Interviewer: The target is an IrrE N-terminal-like domain-containing protein from Paucilactobacillus.

Target sequence: MDDIVIDLCNYAMKHNIGFILTKHLDSSTVAAANTESRTIIVNTNYKDKRQIPLQFAHEIGHIVNGDHSMRALYFTPSRYGIELKANITALNLLAPYYLEDKPDEYVDVDSFMEMFAVPEHLRDAAEQVLYSND

Starting nanobody sequence: QVQLVESGGGSVQPGGSLRLSCVVSGYTYGIDYTGWFRQVPGKGLEWVSGIDTDDGSTYYADSVKGRFTISQDNAKNTVYLQMNSLKPEDTAMYYCAASRYLYSSRDGWAYWGKGTQVTVSS

Folding the sequences together gives this model.
């Protein structure tokens, strides 16, 4: 977990995206991005630690996808449009960590979704990310 | 109100090791992170490593991961940066900093030391 979050921090810096990691937010507070300042706040006190990389990668997705808002963009699995696009980008960023050293016969969308606490309604997107390559 | 004093800098050949120390004093309530930044003259500050001094979580930039180790000794109010397998590109002024949150940007870090020079040359 810490290694993936560290890798995402470095990915963000490489793409001129700032970050703030904090444990001083309520355990239910999700990550958010300010697209004008290109800065992401990530709650490392979030109740499901498995989902922290997904929330971070989602917010990176908003910024690298060119999304723009005058308001903060919060991690949300229930939005459509730009939220779905951000979630697809996020899943593509995370898939290599799941696939690392994993034989093809053990690749399974359920275990990928369990690793990162991927919300169930994103199952089709997760399958596309995992299985559409060859 | 928080003061940071670095030490342990010096000159070393490539492949060598150094250990930097950052002694933290003063009122540290609400300060959860101590980190290291470095600056090559004429360039901006580069974040190197950070530690959550409350829970011990450690963070590293890609350029130093696997070679540098951040640690703490809370009895001495000291944070260490063990630098192994040093390269000429590690030559910089190294600064210790403290903050409430782990920031990618220098602007969020509230307290800074004066720096200690590390020089790696053949």

Designer: Every structure and binding effect here is a computed estimate that only experiments could confirm.

Interviewer: Numbering sequentially along each chain, suppose someone edits the binder's Asp32 to Gly and Tyr33 to Leu. Is that an upgrade for binding?

Designer: No, a predicted downgrade. These CDR1 edits remove a negative charge and an aromatic ring. Neither the starting design nor the variant is placed reliably on the target, so contacts cannot explain the difference. The start remains the working design.

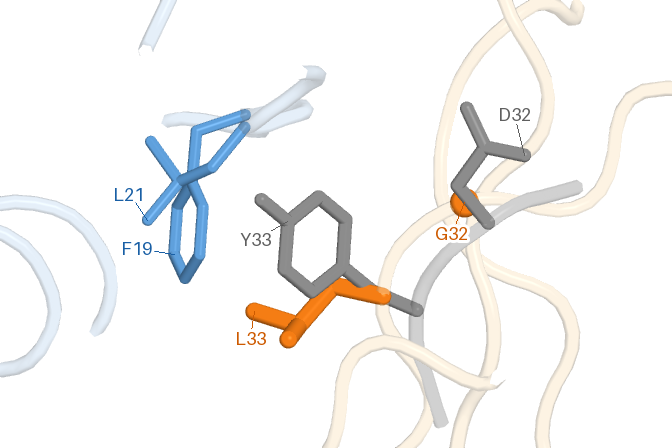
Binder edits Asp32 to Gly and Tyr33 to Leu, with the old binder overlaid on the new pose, old side chains gray, new ones orange, and target Phe19 and Leu21 blue. Each close-up shows one of several predicted models, with close polar atoms joined by dashes; the text follows the consensus of the predictions, so the two can differ.

Interviewer: Is Asp32 to Gln likely to hurt the interaction?

Designer: Yes, it is predicted to hurt. Gln keeps this CDR1 position polar but drops the charge. That may mean the acid is useful, though the binding geometry is still uncertain.

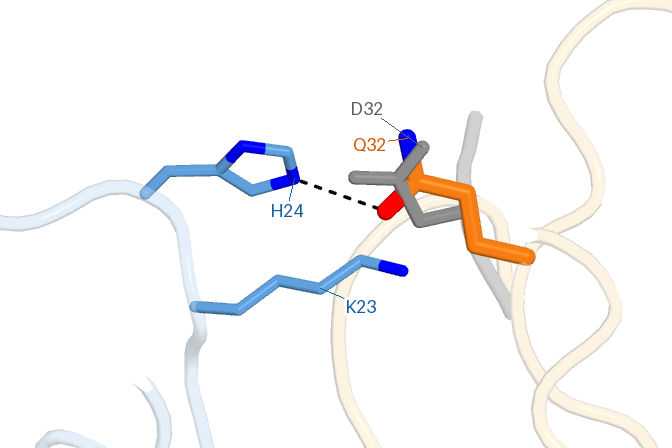
Binder Asp32 to Gln, with target Lys23 and His24.

Interviewer: Do Tyr101 to Leu and Tyr103 to Pro weaken or strengthen binding?

Designer: They weaken predicted binding. CDR3 loses two aromatic rings and gains a backbone constraint, but without a trustworthy placement I cannot trace the loss to a contact.

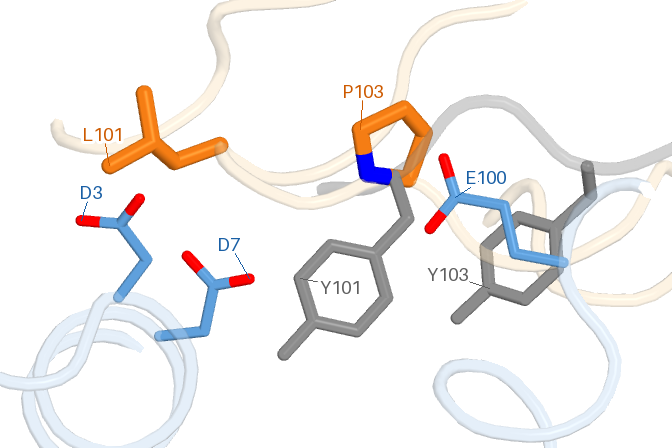
Binder Tyr101 to Leu and Tyr103 to Pro, with the old binder overlaid on the new pose, and target Asp3, Asp7 and Glu100.

Interviewer: Rate Asp54 to Met with Ser104 to Tyr.

Designer: Harmful, by the prediction. An acid in CDR2 becomes hydrophobic, and a small CDR3 residue becomes bulky. The binder still finds no definite site, and the two effects cannot be separated.

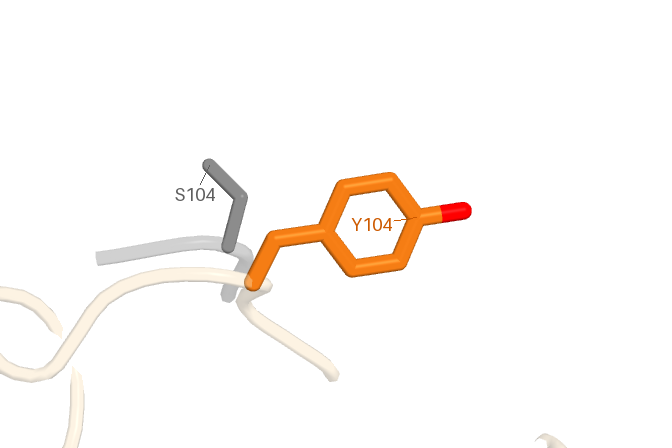
Binder Ser104 to Tyr, with the old binder overlaid on the new pose.

Interviewer: Suppose the edits are Ile31 to Leu, Tyr103 to Phe and Arg106 to Glu. An upgrade?

Designer: No, a computed downgrade. They reshape a CDR1 side chain, while CDR3 loses a hydroxyl and has a charge reversed. There are no dependable contacts to explain the result.

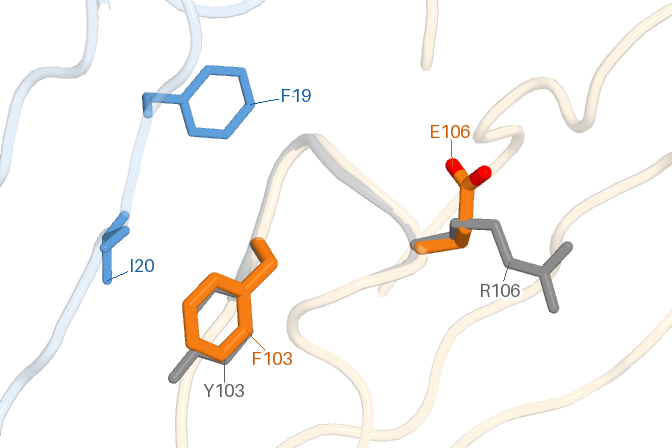
Binder Tyr103 to Phe and Arg106 to Glu, with target Phe19 and Ile20.

Interviewer: Would Tyr33 to Leu with Asp54 to Gln hurt the interaction?

Designer: Yes, that is the prediction. CDR1 gives up a ring and CDR2 a charge, and the docking stays unresolved. The working design is still the starting sequence.

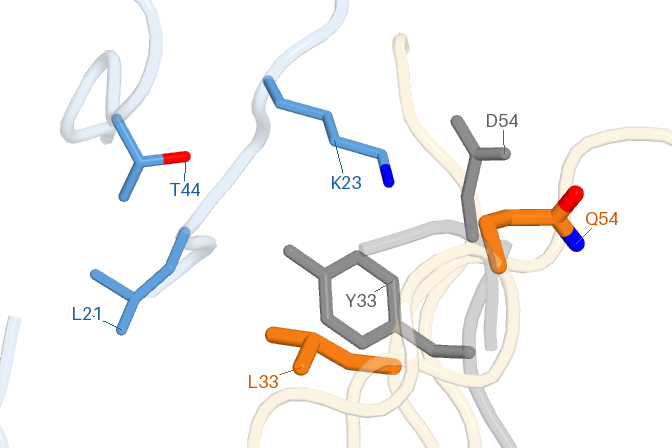
Binder Tyr33 to Leu and Asp54 to Gln, with target Leu21, Lys23 and Thr44.

Interviewer: Do Arg100 to Ser and Tyr101 to Ala weaken or strengthen binding?

Designer: They strengthen predicted binding greatly, and both enter the working design. The binder now has a well-defined position. In CDR3, Ser100 hydrogen-bonds through its backbone to target His24, and Ala101 rests against target Thr22.

Further along, binder Leu102 and Ser104 form backbone-to-backbone hydrogen bonds with target Leu21 and Phe19, respectively, as neighbouring strands do in a sheet. My inference is that smaller side chains let CDR3 come close enough to pair with the target's strand, though neither edit can take the credit alone.

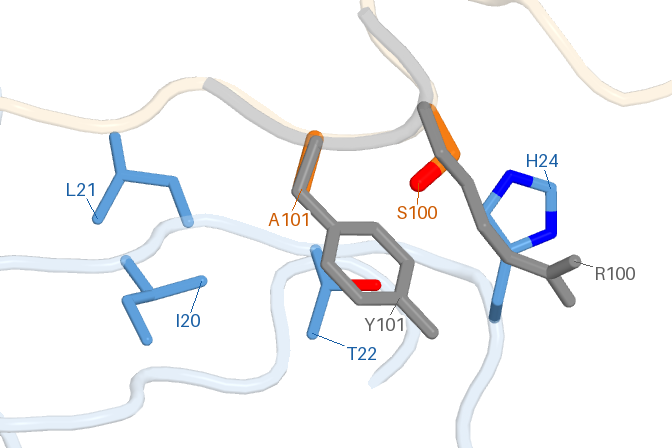
Binder Arg100 to Ser and Tyr101 to Ala, with target Ile20, Leu21, Thr22 and His24.

Interviewer: Rate Tyr33 to Phe, Thr58 to Val and Ser104 to Thr together.

Designer: Very harmful, in the prediction. Beforehand, binder Tyr33 grazes target Leu21 and Thr44, and Thr58 in CDR2 brushes target Ile6. Binder Ser104 lies against target Phe19 and hydrogen-bonds to its backbone through both backbone and side chain. Afterwards, no reliable placement remains. Thr's extra methyl could crowd that close fit, but the hydroxyls lost at the other two positions may also matter.

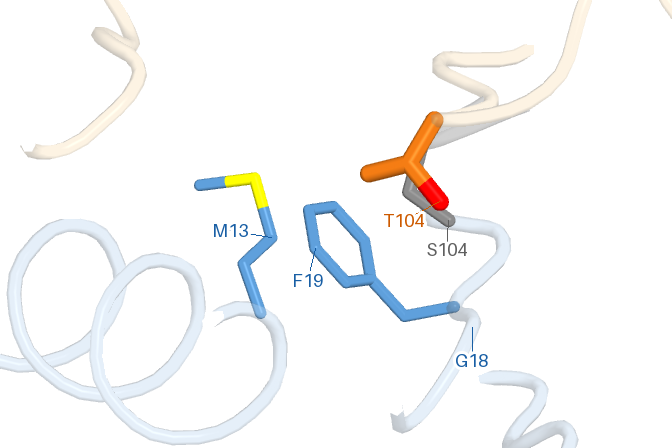
Binder Ser104 to Thr, with target Met13, Gly18 and Phe19.

Interviewer: Suppose someone swaps Tyr103 to Phe and Ala110 to Pro. Would that be an upgrade?

Designer: No, a large predicted downgrade. In the working design's CDR3, Tyr103 leans on target Ile20, while Ala110 makes no lasting contact. The variant loses its defined position. Either the missing hydroxyl or a loop distorted by proline could be responsible.

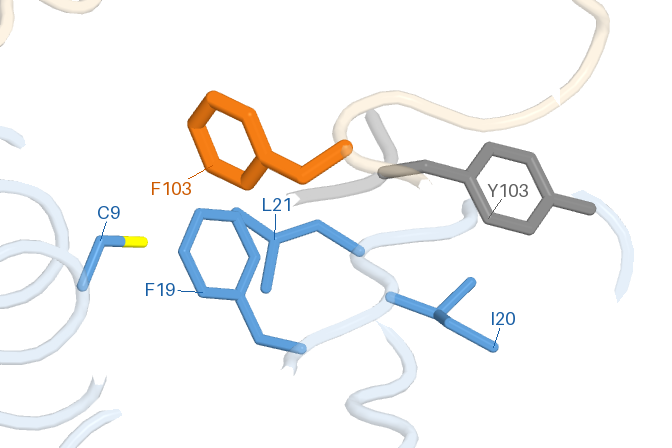
Binder Tyr103 to Phe, with the variant overlaid on the earlier pose, and target Cys9, Phe19, Ile20 and Leu21.

Interviewer: Is Ser104 to Pro likely to hurt?

Designer: Yes, it is expected to hurt badly. Ser104 holds target Phe19 through hydrogen bonds and packing, whereas the variant has no settled placement. Proline has neither a backbone NH nor a hydroxyl, so it probably cannot sustain that pairing.

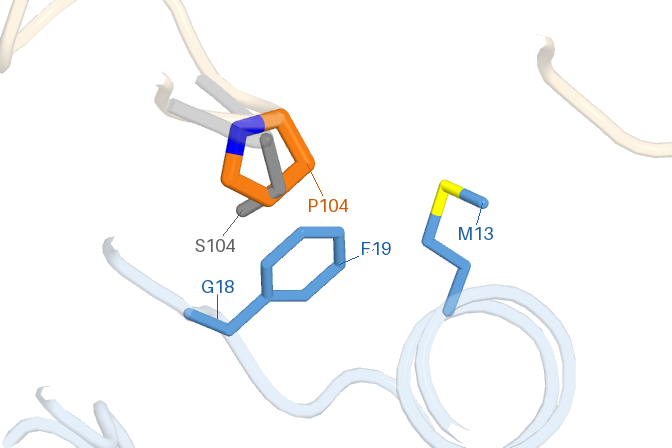
Binder Ser104 to Pro, with target Met13, Gly18 and Phe19.

Interviewer: Does Leu102 to Ala weaken or strengthen binding?

Designer: It weakens modelled binding sharply. Leu102 in CDR3 covers target Phe19 and Leu21, and with Ala the docking becomes uncertain. Ala could still form the backbone hydrogen bond, which suggests that the pairing also needs hydrophobic bulk to support it.

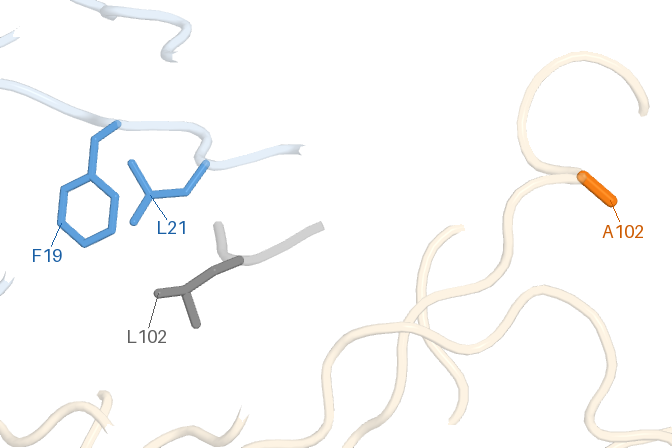
Binder Leu102 to Ala, with the variant overlaid on the earlier pose, and target Phe19 and Leu21.

Interviewer: Rate Tyr33 to Asn.

Designer: Predicted to be very harmful. Tyr33 only skims target Leu21 and Thr44, yet with Asn the binder is no longer placed reliably. Such light contacts do not explain so large a loss. The ring may help support the binder's own loops.

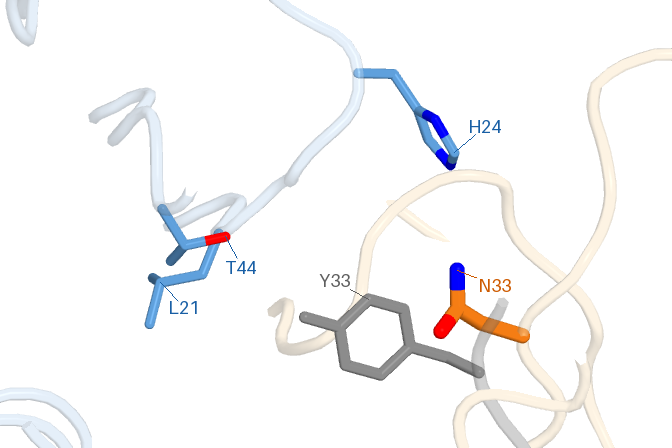
Binder Tyr33 to Asn, with target Leu21, His24 and Thr44.

Interviewer: Suppose the edit is Arg106 to Pro. Is that an upgrade?

Designer: Yes, a large predicted upgrade, and it joins the working design. Neither residue makes a stable contact with the target, so the interface offers no direct explanation. Proline may stiffen CDR3 in a useful shape just beyond the paired stretch, or removing Arg's charge may help.

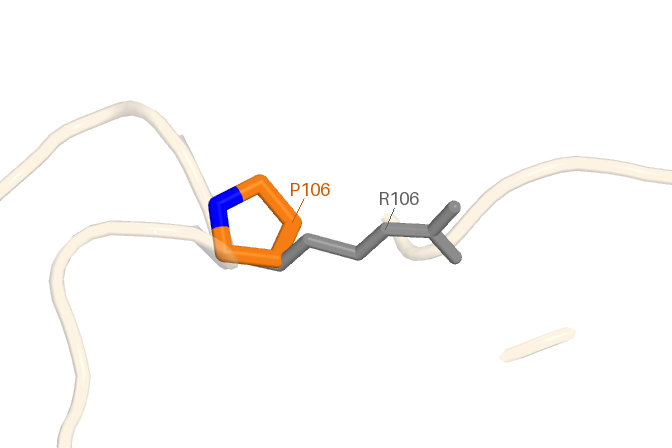
Binder Arg106 to Pro in close-up.

Interviewer: Are Tyr33 to His, Ser57 to Asp and Leu102 to Phe likely to hurt the interaction?

Designer: No, they are predicted to help, and all three are carried forward. Phe102 keeps the backbone bond to target Leu21 and the packing against target Phe19 and Leu21, and also reaches target Cys9. His33 loses Tyr's faint contacts, and Asp57 in CDR2 loses Ser's light touch on target Asp2.

Elsewhere, binder Asp32 gains a salt bridge to target Lys23, and binder Ser104 settles against target Gly18. Less favorably, binder Tyr59 leaves target Leu21, and binder Asp62 comes near the like charge of target Asp7. A fuller hydrophobic fit at position 102 is a plausible contributor, but this variant does not isolate it.

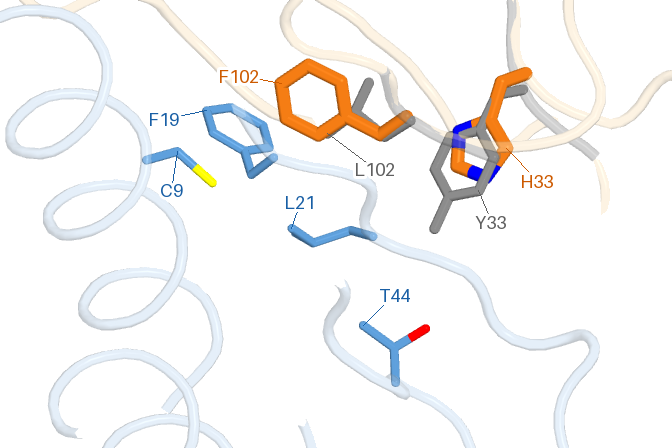
Binder Leu102 to Phe and Tyr33 to His, with target Cys9, Phe19, Leu21 and Thr44.

Interviewer: Does Ala101 to Phe weaken or strengthen binding?

Designer: It weakens computed binding severely. Ala101 fits against target Thr22, and with Phe the binder loses its clear position. The designs with Tyr or Leu here also lack one, so I infer there is little room at this spot.

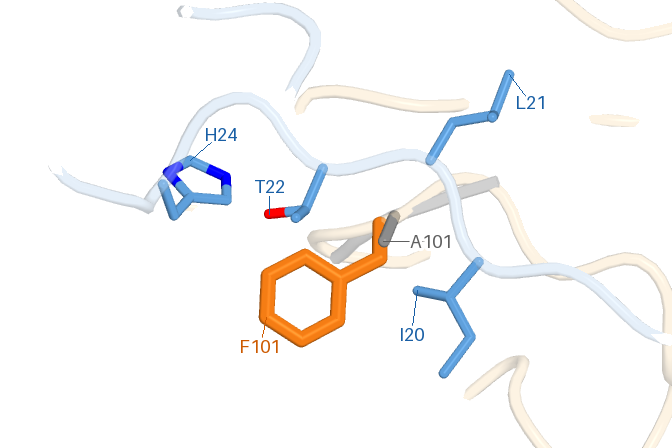
Binder Ala101 to Phe, with target Ile20, Leu21, Thr22 and His24.

Interviewer: Rate Phe102 to Met.

Designer: About neutral in the prediction, so the working design keeps Phe. Met retains the backbone bond and packing with target Leu21 but loses target Cys9 and Phe19. Meanwhile, binder Tyr59 regains target Leu21, and binder Ser104 trades target Gly18 for target Met13. These shifts may compensate for the lost packing.

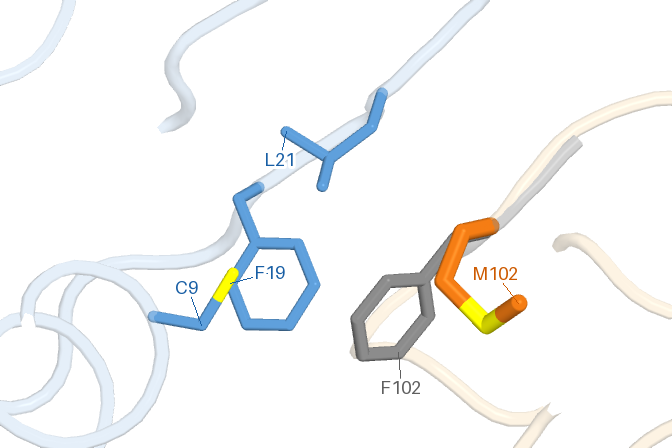
Binder Phe102 to Met, with target Cys9, Phe19 and Leu21.

Interviewer: Suppose someone changes Asp52 to Gln and Tyr103 to Lys. An upgrade?

Designer: No, a steep predicted downgrade. Asp52 in CDR2 forms a salt bridge with target Lys23, whereas neutral Gln merely rests against it. Binder Lys103 still meets target Ile20, but a flexible, charged side chain probably suits that hydrophobic partner less than a ring does. Either edit could account for the loss.

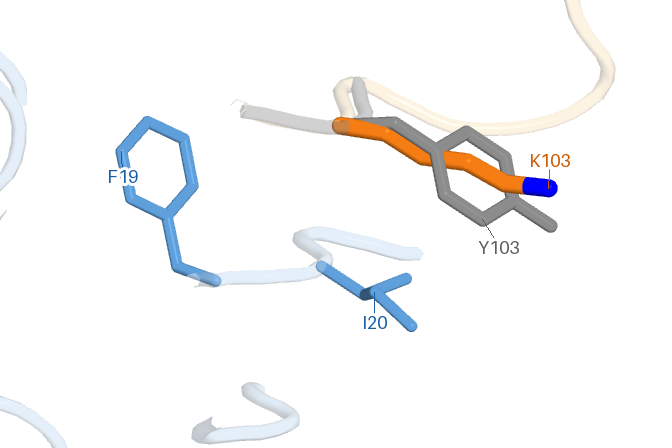
Binder Tyr103 to Lys, with target Phe19 and Ile20.

Interviewer: Which design comes out best overall?

Designer: The one carrying Tyr33 to His, Ser57 to Asp, Arg100 to Ser, Tyr101 to Ala, Leu102 to Phe and Arg106 to Pro. It is predicted to bind far better than the start, with a confidently modelled interface.

Final sequence: QVQLVESGGGSVQPGGSLRLSCVVSGYTYGIDHTGWFRQVPGKGLEWVSGIDTDDGDTYYADSVKGRFTISQDNAKNTVYLQMNSLKPEDTAMYYCAASSAFYSSPDGWAYWGKGTQVTVSS

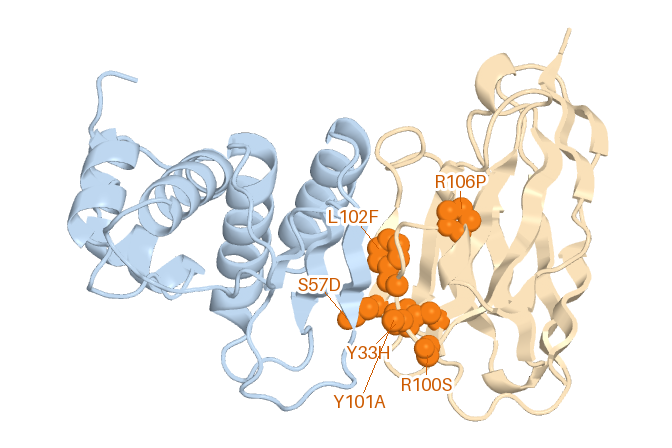
The whole final complex, with the target pale blue, the binder pale orange and side chains that differ from the start as orange spheres.

Interviewer: What does this target want from a binder?

Designer: The predictions favor a CDR3 whose residues 100 to 104 run along target Gly18 to His24, pairing backbones with target Phe19 and Leu21. That stretch does best with small residues at 100 and 101, a sizeable hydrophobic one such as Phe or Met at 102, Tyr at 103 against target Ile20, and Ser at 104. Proline is favored at 106, outside the paired stretch.

Around this core, binder Asp32, Asp52 and Asp54 form salt bridges with target Lys23, which argues for keeping them acidic. The target's helix is engaged too: binder Trp47 meets target Met13, binder Tyr59 meets target Ile6, binder Tyr60 and Asp62 hydrogen-bond to target Asn10, and binder Lys65 pairs with target Asp7, although no variant edits those binder positions.

The predictions disfavor bulk at binder position 101, Ala at 102, Pro at 104 and Asn at 33, even though that last position has little contact with the target.